The target is a bacterial DUF433 domain-containing protein.

Target sequence: MKDSVINMDPEIMGGTPVFRGTRVPIQTFIEHLRRNGGIDDFFDNFPGVSREQVIELIEELEGVKEGLLVTA

Starting binder: MSKRAKIKLIIIELNLVIIVMLLALIEEAGSATDKQIKDIQDALDDDKELMQELEEEAKKKDDEDLKRELKKAKKLYDKHYDRFQKILEKRNQ

Every structure and effect here is computed, not measured, with outcomes resting on how a structure prediction model scores the interface.

## Candidate 1: D39→N

What does D39→N in helix 2 do to the starting binder, our first template?

Result: Predicted affinity falls. D39 only grazes target T16 and Q27, and the variant cannot be placed reliably, so the contacts leave the cause open. D39 stays.

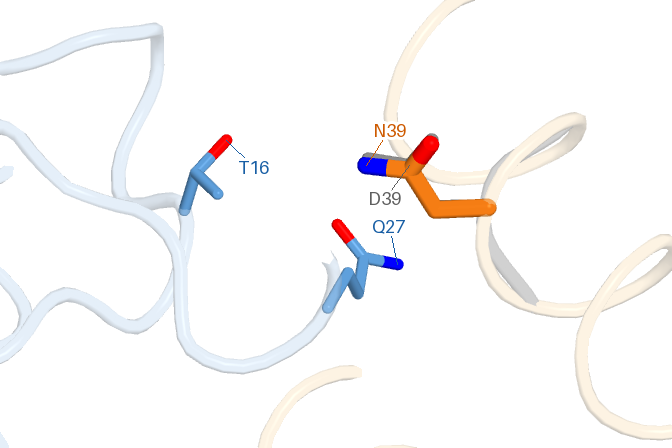
D39→N laid onto the template's pose, with the old side chain gray, the new one orange, and target T16 and Q27 blue. In every panel, a dashed line is a polar contact in that particular model; the text follows the consensus of the predictions, so the two can differ.

## Candidate 2: D46→M

How does D46→M in helix 2 fare?

Result: Computed binding goes up. D46 forms a salt bridge with target R34, whereas methionine packs against target I30 and R34, and binder E49 takes over the bridge. The binder appears to gain nonpolar contact while keeping a charge pair. This becomes the template.

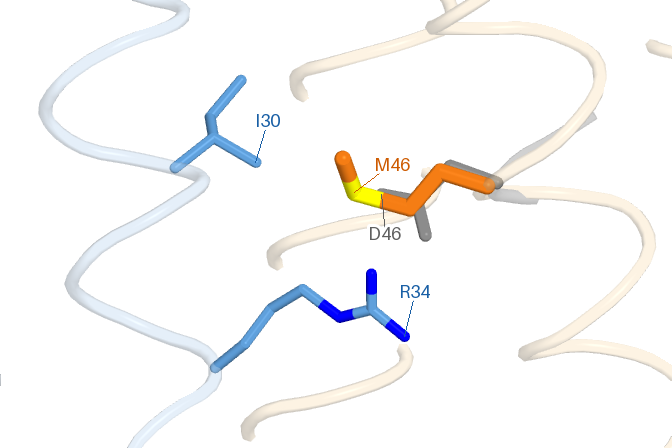
D46→M beside target I30 and R34.

## Candidate 3: L50→S

What follows from L50→S, a turn further along helix 2?

Result: The substitution is computed to be unfavorable. Leucine brushes target R34, while serine makes no lasting contact. Its polarity and lower helix propensity may also matter. L50 stays.

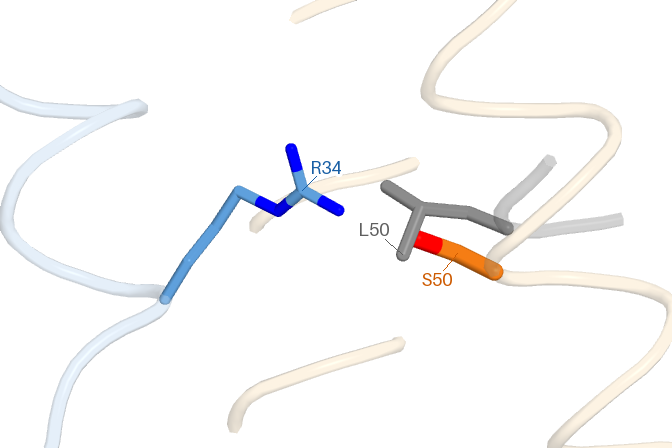
L50→S near target R34.

## Candidate 4: M46→D and K79→E

What if M46→D in helix 2 accompanies K79→E in helix 3?

Result: Predicted affinity decreases. D46 regains its bridge to target R34, but the methionine packing goes, as do binder E49's bridge and binder I7's contact with target L33. Position 79 has no stable target contact either way, and candidate 2 points to position 46 as the likely cause. Neither substitution is kept.

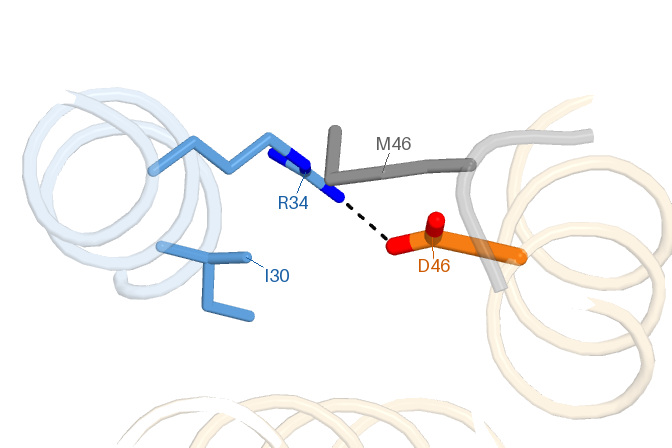
M46→D with target I30 and R34.

## Candidate 5: V17→L and K35→I

How do V17→L in helix 1 and K35→I in helix 2 perform together?

Result: Predicted affinity rises. V17 scarcely reaches target I6, while the longer leucine packs against I6 and L61. I35 rests on target G14, replacing lysine's glancing contacts with M13 and T16, and binder D39 now packs and hydrogen-bonds with target T16. Both substitutions enter the template, though this comparison cannot divide the credit.

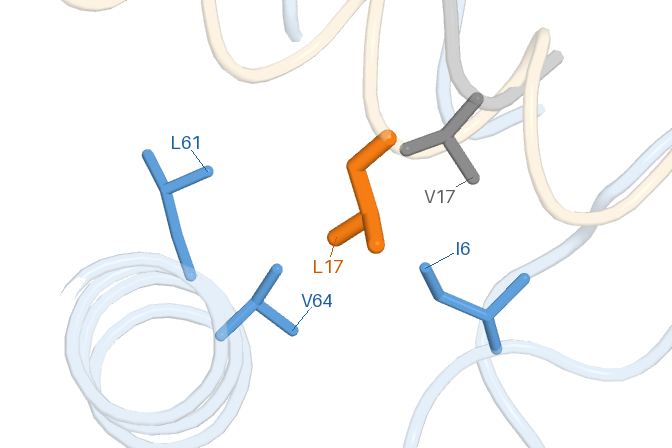
V17→L among target I6, L61 and V64.

## Candidate 6: I35→L

Does the isomer swap I35→L in helix 2 matter?

Result: The candidate is inferior by the score. Packing against target G14 gives way to light contact with M13, G14 and T16, and binder D39 stops packing against T16. Isoleucine's branching may fit this target loop better, and I35 stays.

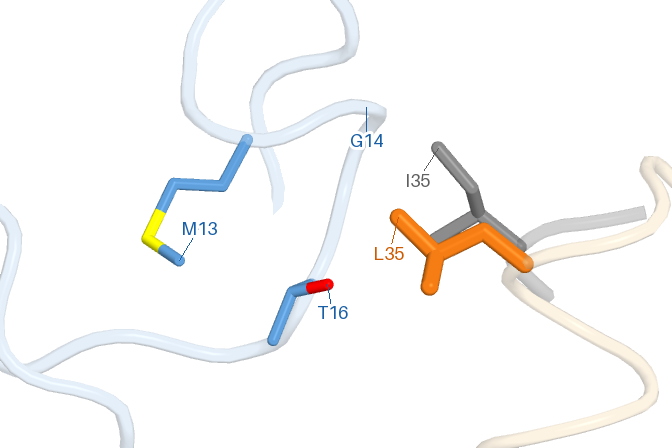
I35→L beside target M13, G14 and T16.

## Candidate 7: L22→F

What is the effect of L22→F in helix 1?

Result: Computed binding goes down sharply. Leucine lies against target M8 and P17, phenylalanine against T16 and P17. Despite gains elsewhere, binder I35 and D39 lose their packing with target G14 and T16, suggesting that the ring crowds them off the loop. L22 stays.

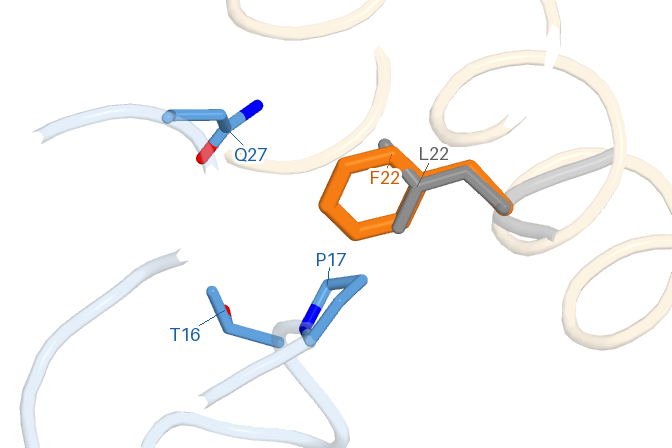
L22→F near target T16, P17 and Q27, with the old binder laid onto the new pose.

## Candidate 8: L50→V

How does L50→V in helix 2 compare with the template?

Result: It is superior by the score. Both side chains merely skim target R34, but binder N15 gains packing with target I30, and binder I18 with target I6 and P17. The benefit may be indirect, through the seating of helix 1. V50 is carried forward.

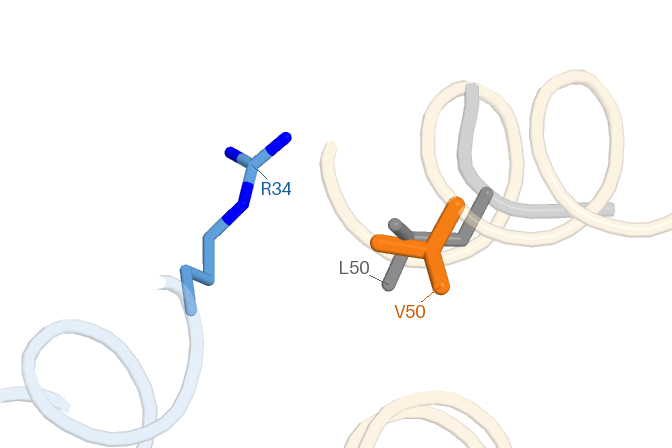
L50→V near target R34.

## Candidate 9: L17→V

What happens when L17→V returns valine to this helix 1 position?

Result: Predicted affinity falls. Leucine packs against target I6, L61 and V64, whereas valine hardly reaches I6 and L61. The extra length seems useful on this nonpolar patch, supporting a role for leucine in candidate 5. L17 stays.

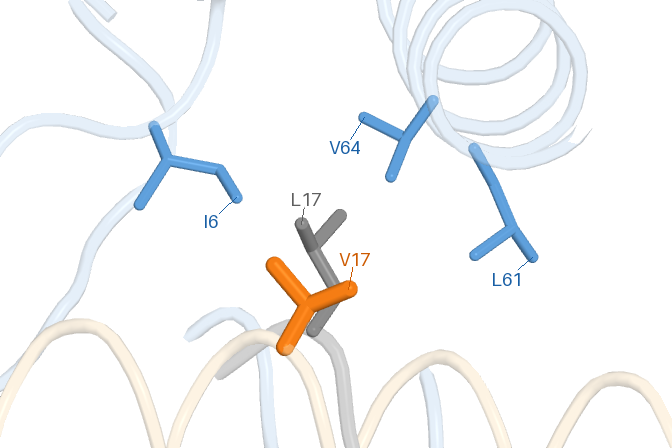
L17→V among target I6, L61 and V64.

## Candidate 10: E53→Q

What comes of E53→Q in helix 2?

Result: The change is computed to be unfavorable. A salt bridge with target R34 dwindles to a faint contact. Glutamine is about the size of glutamate, so the missing charge is the likely reason. E53 stays.

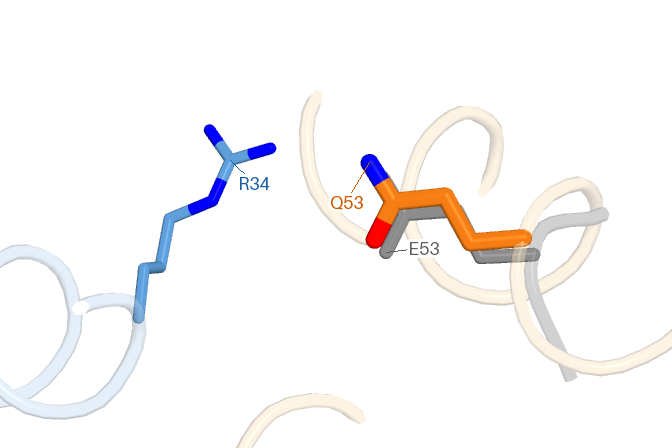
E53→Q beside target R34.

## Candidate 11: L14→I

How does the design respond to L14→I in helix 1?

Result: Predicted affinity decreases. Both isomers contact target F29, I30, L57 and L61. Binder R4 gains a hydrogen bond to the backbone of target R34, but binder I18 loses its packing with target I6 and P17. Branching nearer the backbone may shift the helix. L14 stays.

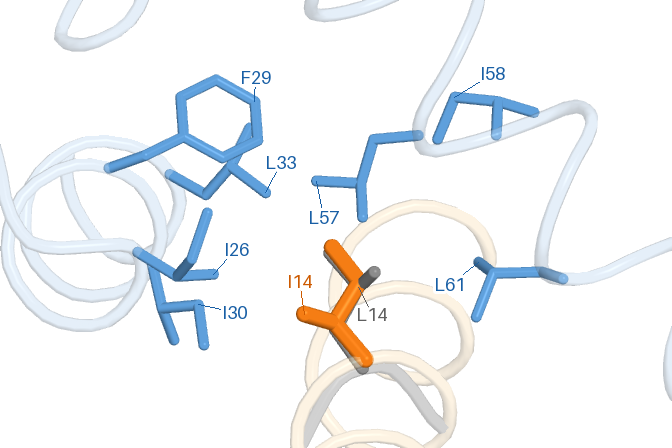
L14→I among target residues including F29, I30, L57 and L61.

## Candidate 12: I11→L and I18→T

What do I11→L and I18→T, both in helix 1, do together?

Result: Computed binding goes down. Position 11 keeps target I30, L33 and R34, while position 18 keeps P17 and I26 but loses I6. Among other shifts, binder L17 also loses target I6. The smaller, polar threonine is a plausible cause, but neither substitution is tested alone. Both are dropped.

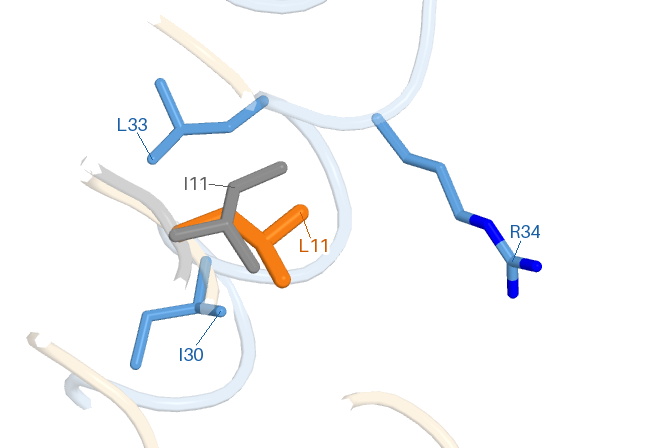
I11→L against target I30, L33 and R34.

## Candidate 13: L76→I

Does L76→I in helix 3 alter the prediction?

Result: Predicted affinity is essentially unchanged. Neither residue holds a contact with the target, and a new hydrogen bond from binder R4 to the backbone of target R34 brings no evident benefit. The template keeps L76.

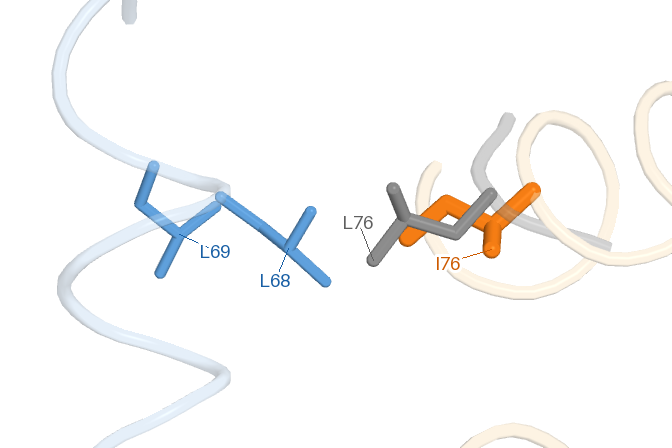
L76→I shown with target L68 and L69.

## Candidate 14: L22→F and I35→Y

What if L22→F in helix 1 is paired with I35→Y in helix 2?

Result: The pair is far inferior by the score. F22 adds target G15 and T16 to leucine's partners, M8 and P17, but Y35 only brushes M13 and G14, giving up isoleucine's packing. Binder L17 and I18 also lose target I6. Since L22→F alone is strongly unfavorable in the predictions, tyrosine's share is unclear. Neither is kept.

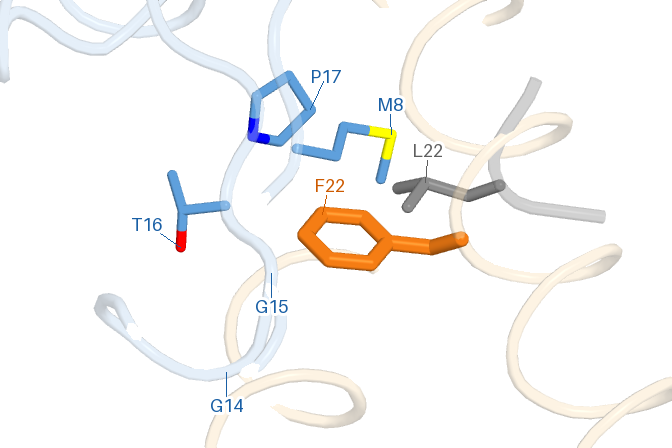
L22→F with target M8, G14, G15, T16 and P17.

## Candidate 15: E49→D

Where does E49→D in helix 2 leave the design?

Result: Computed binding holds about level. The shorter aspartate loses the salt bridge and only grazes target R34, so this bridge appears dispensable, perhaps because binder E53 also pairs with that arginine. E49 stays.

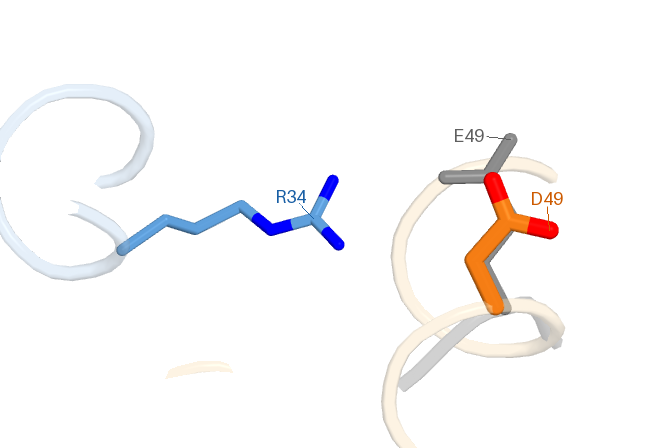
E49→D near target R34.

## Candidate 16: I11→R

How does I11→R in helix 1 turn out?

Result: Predicted affinity falls steeply. Isoleucine nestles against target I30, L33 and R34, while the variant has no dependable modelled pose. A long, positive side chain probably suits neither the nonpolar patch nor the target's arginine. I11 stays.

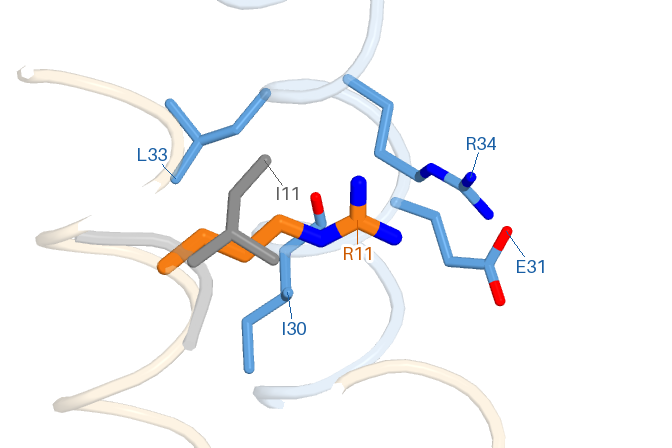
I11→R laid onto the template's pose, with target I30, E31, L33 and R34.

## The final design

Candidate 8 is the best overall. It carries V17→L, K35→I, D46→M and L50→V, has a confidently modelled interface, and far exceeds the start in predicted affinity.

Final binder: MSKRAKIKLIIIELNLLIIVMLLALIEEAGSATDIQIKDIQDALDMDKEVMQELEEEAKKKDDEDLKRELKKAKKLYDKHYDRFQKILEKRNQ

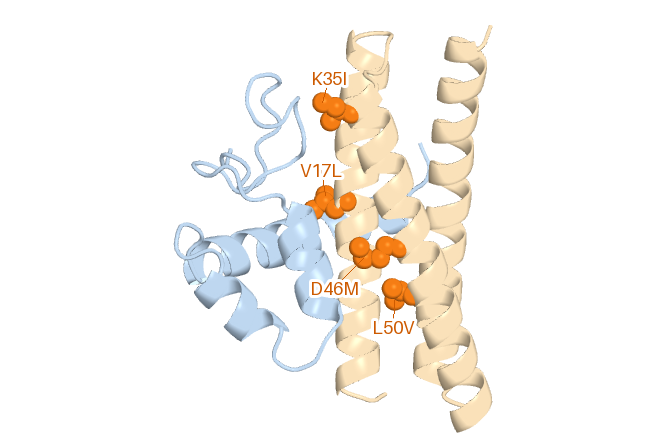
The final complex, with the target pale blue, the binder pale orange, and side chains that differ from the start as orange spheres.

## What this target wants

The predictions favor a nonpolar, aliphatic face on binder helix 1. I11 and L14 cover the target's helical surface around I30, L17 reaches target I6, L61 and V64, and binder I18, M21, L22 and L25 meet the patch around target I6, M8 and P17. Shape matters, with leucine preferred over the alternatives tried at 14, 17 and 22.

On helix 2, they favor isoleucine at 35 and aspartate at 39 against the target's G14–T16 loop. Near target R34, they favor methionine at 46, a compact valine at 50 and a negative charge at 53. Binder positions 49 and 76 tolerate the conservative swaps tried.

The predictions argue against arginine at binder position 11, a bulky ring at 22, a shorter side chain at 17, serine at 50, and neutral amides in place of the acids at 39 and 53.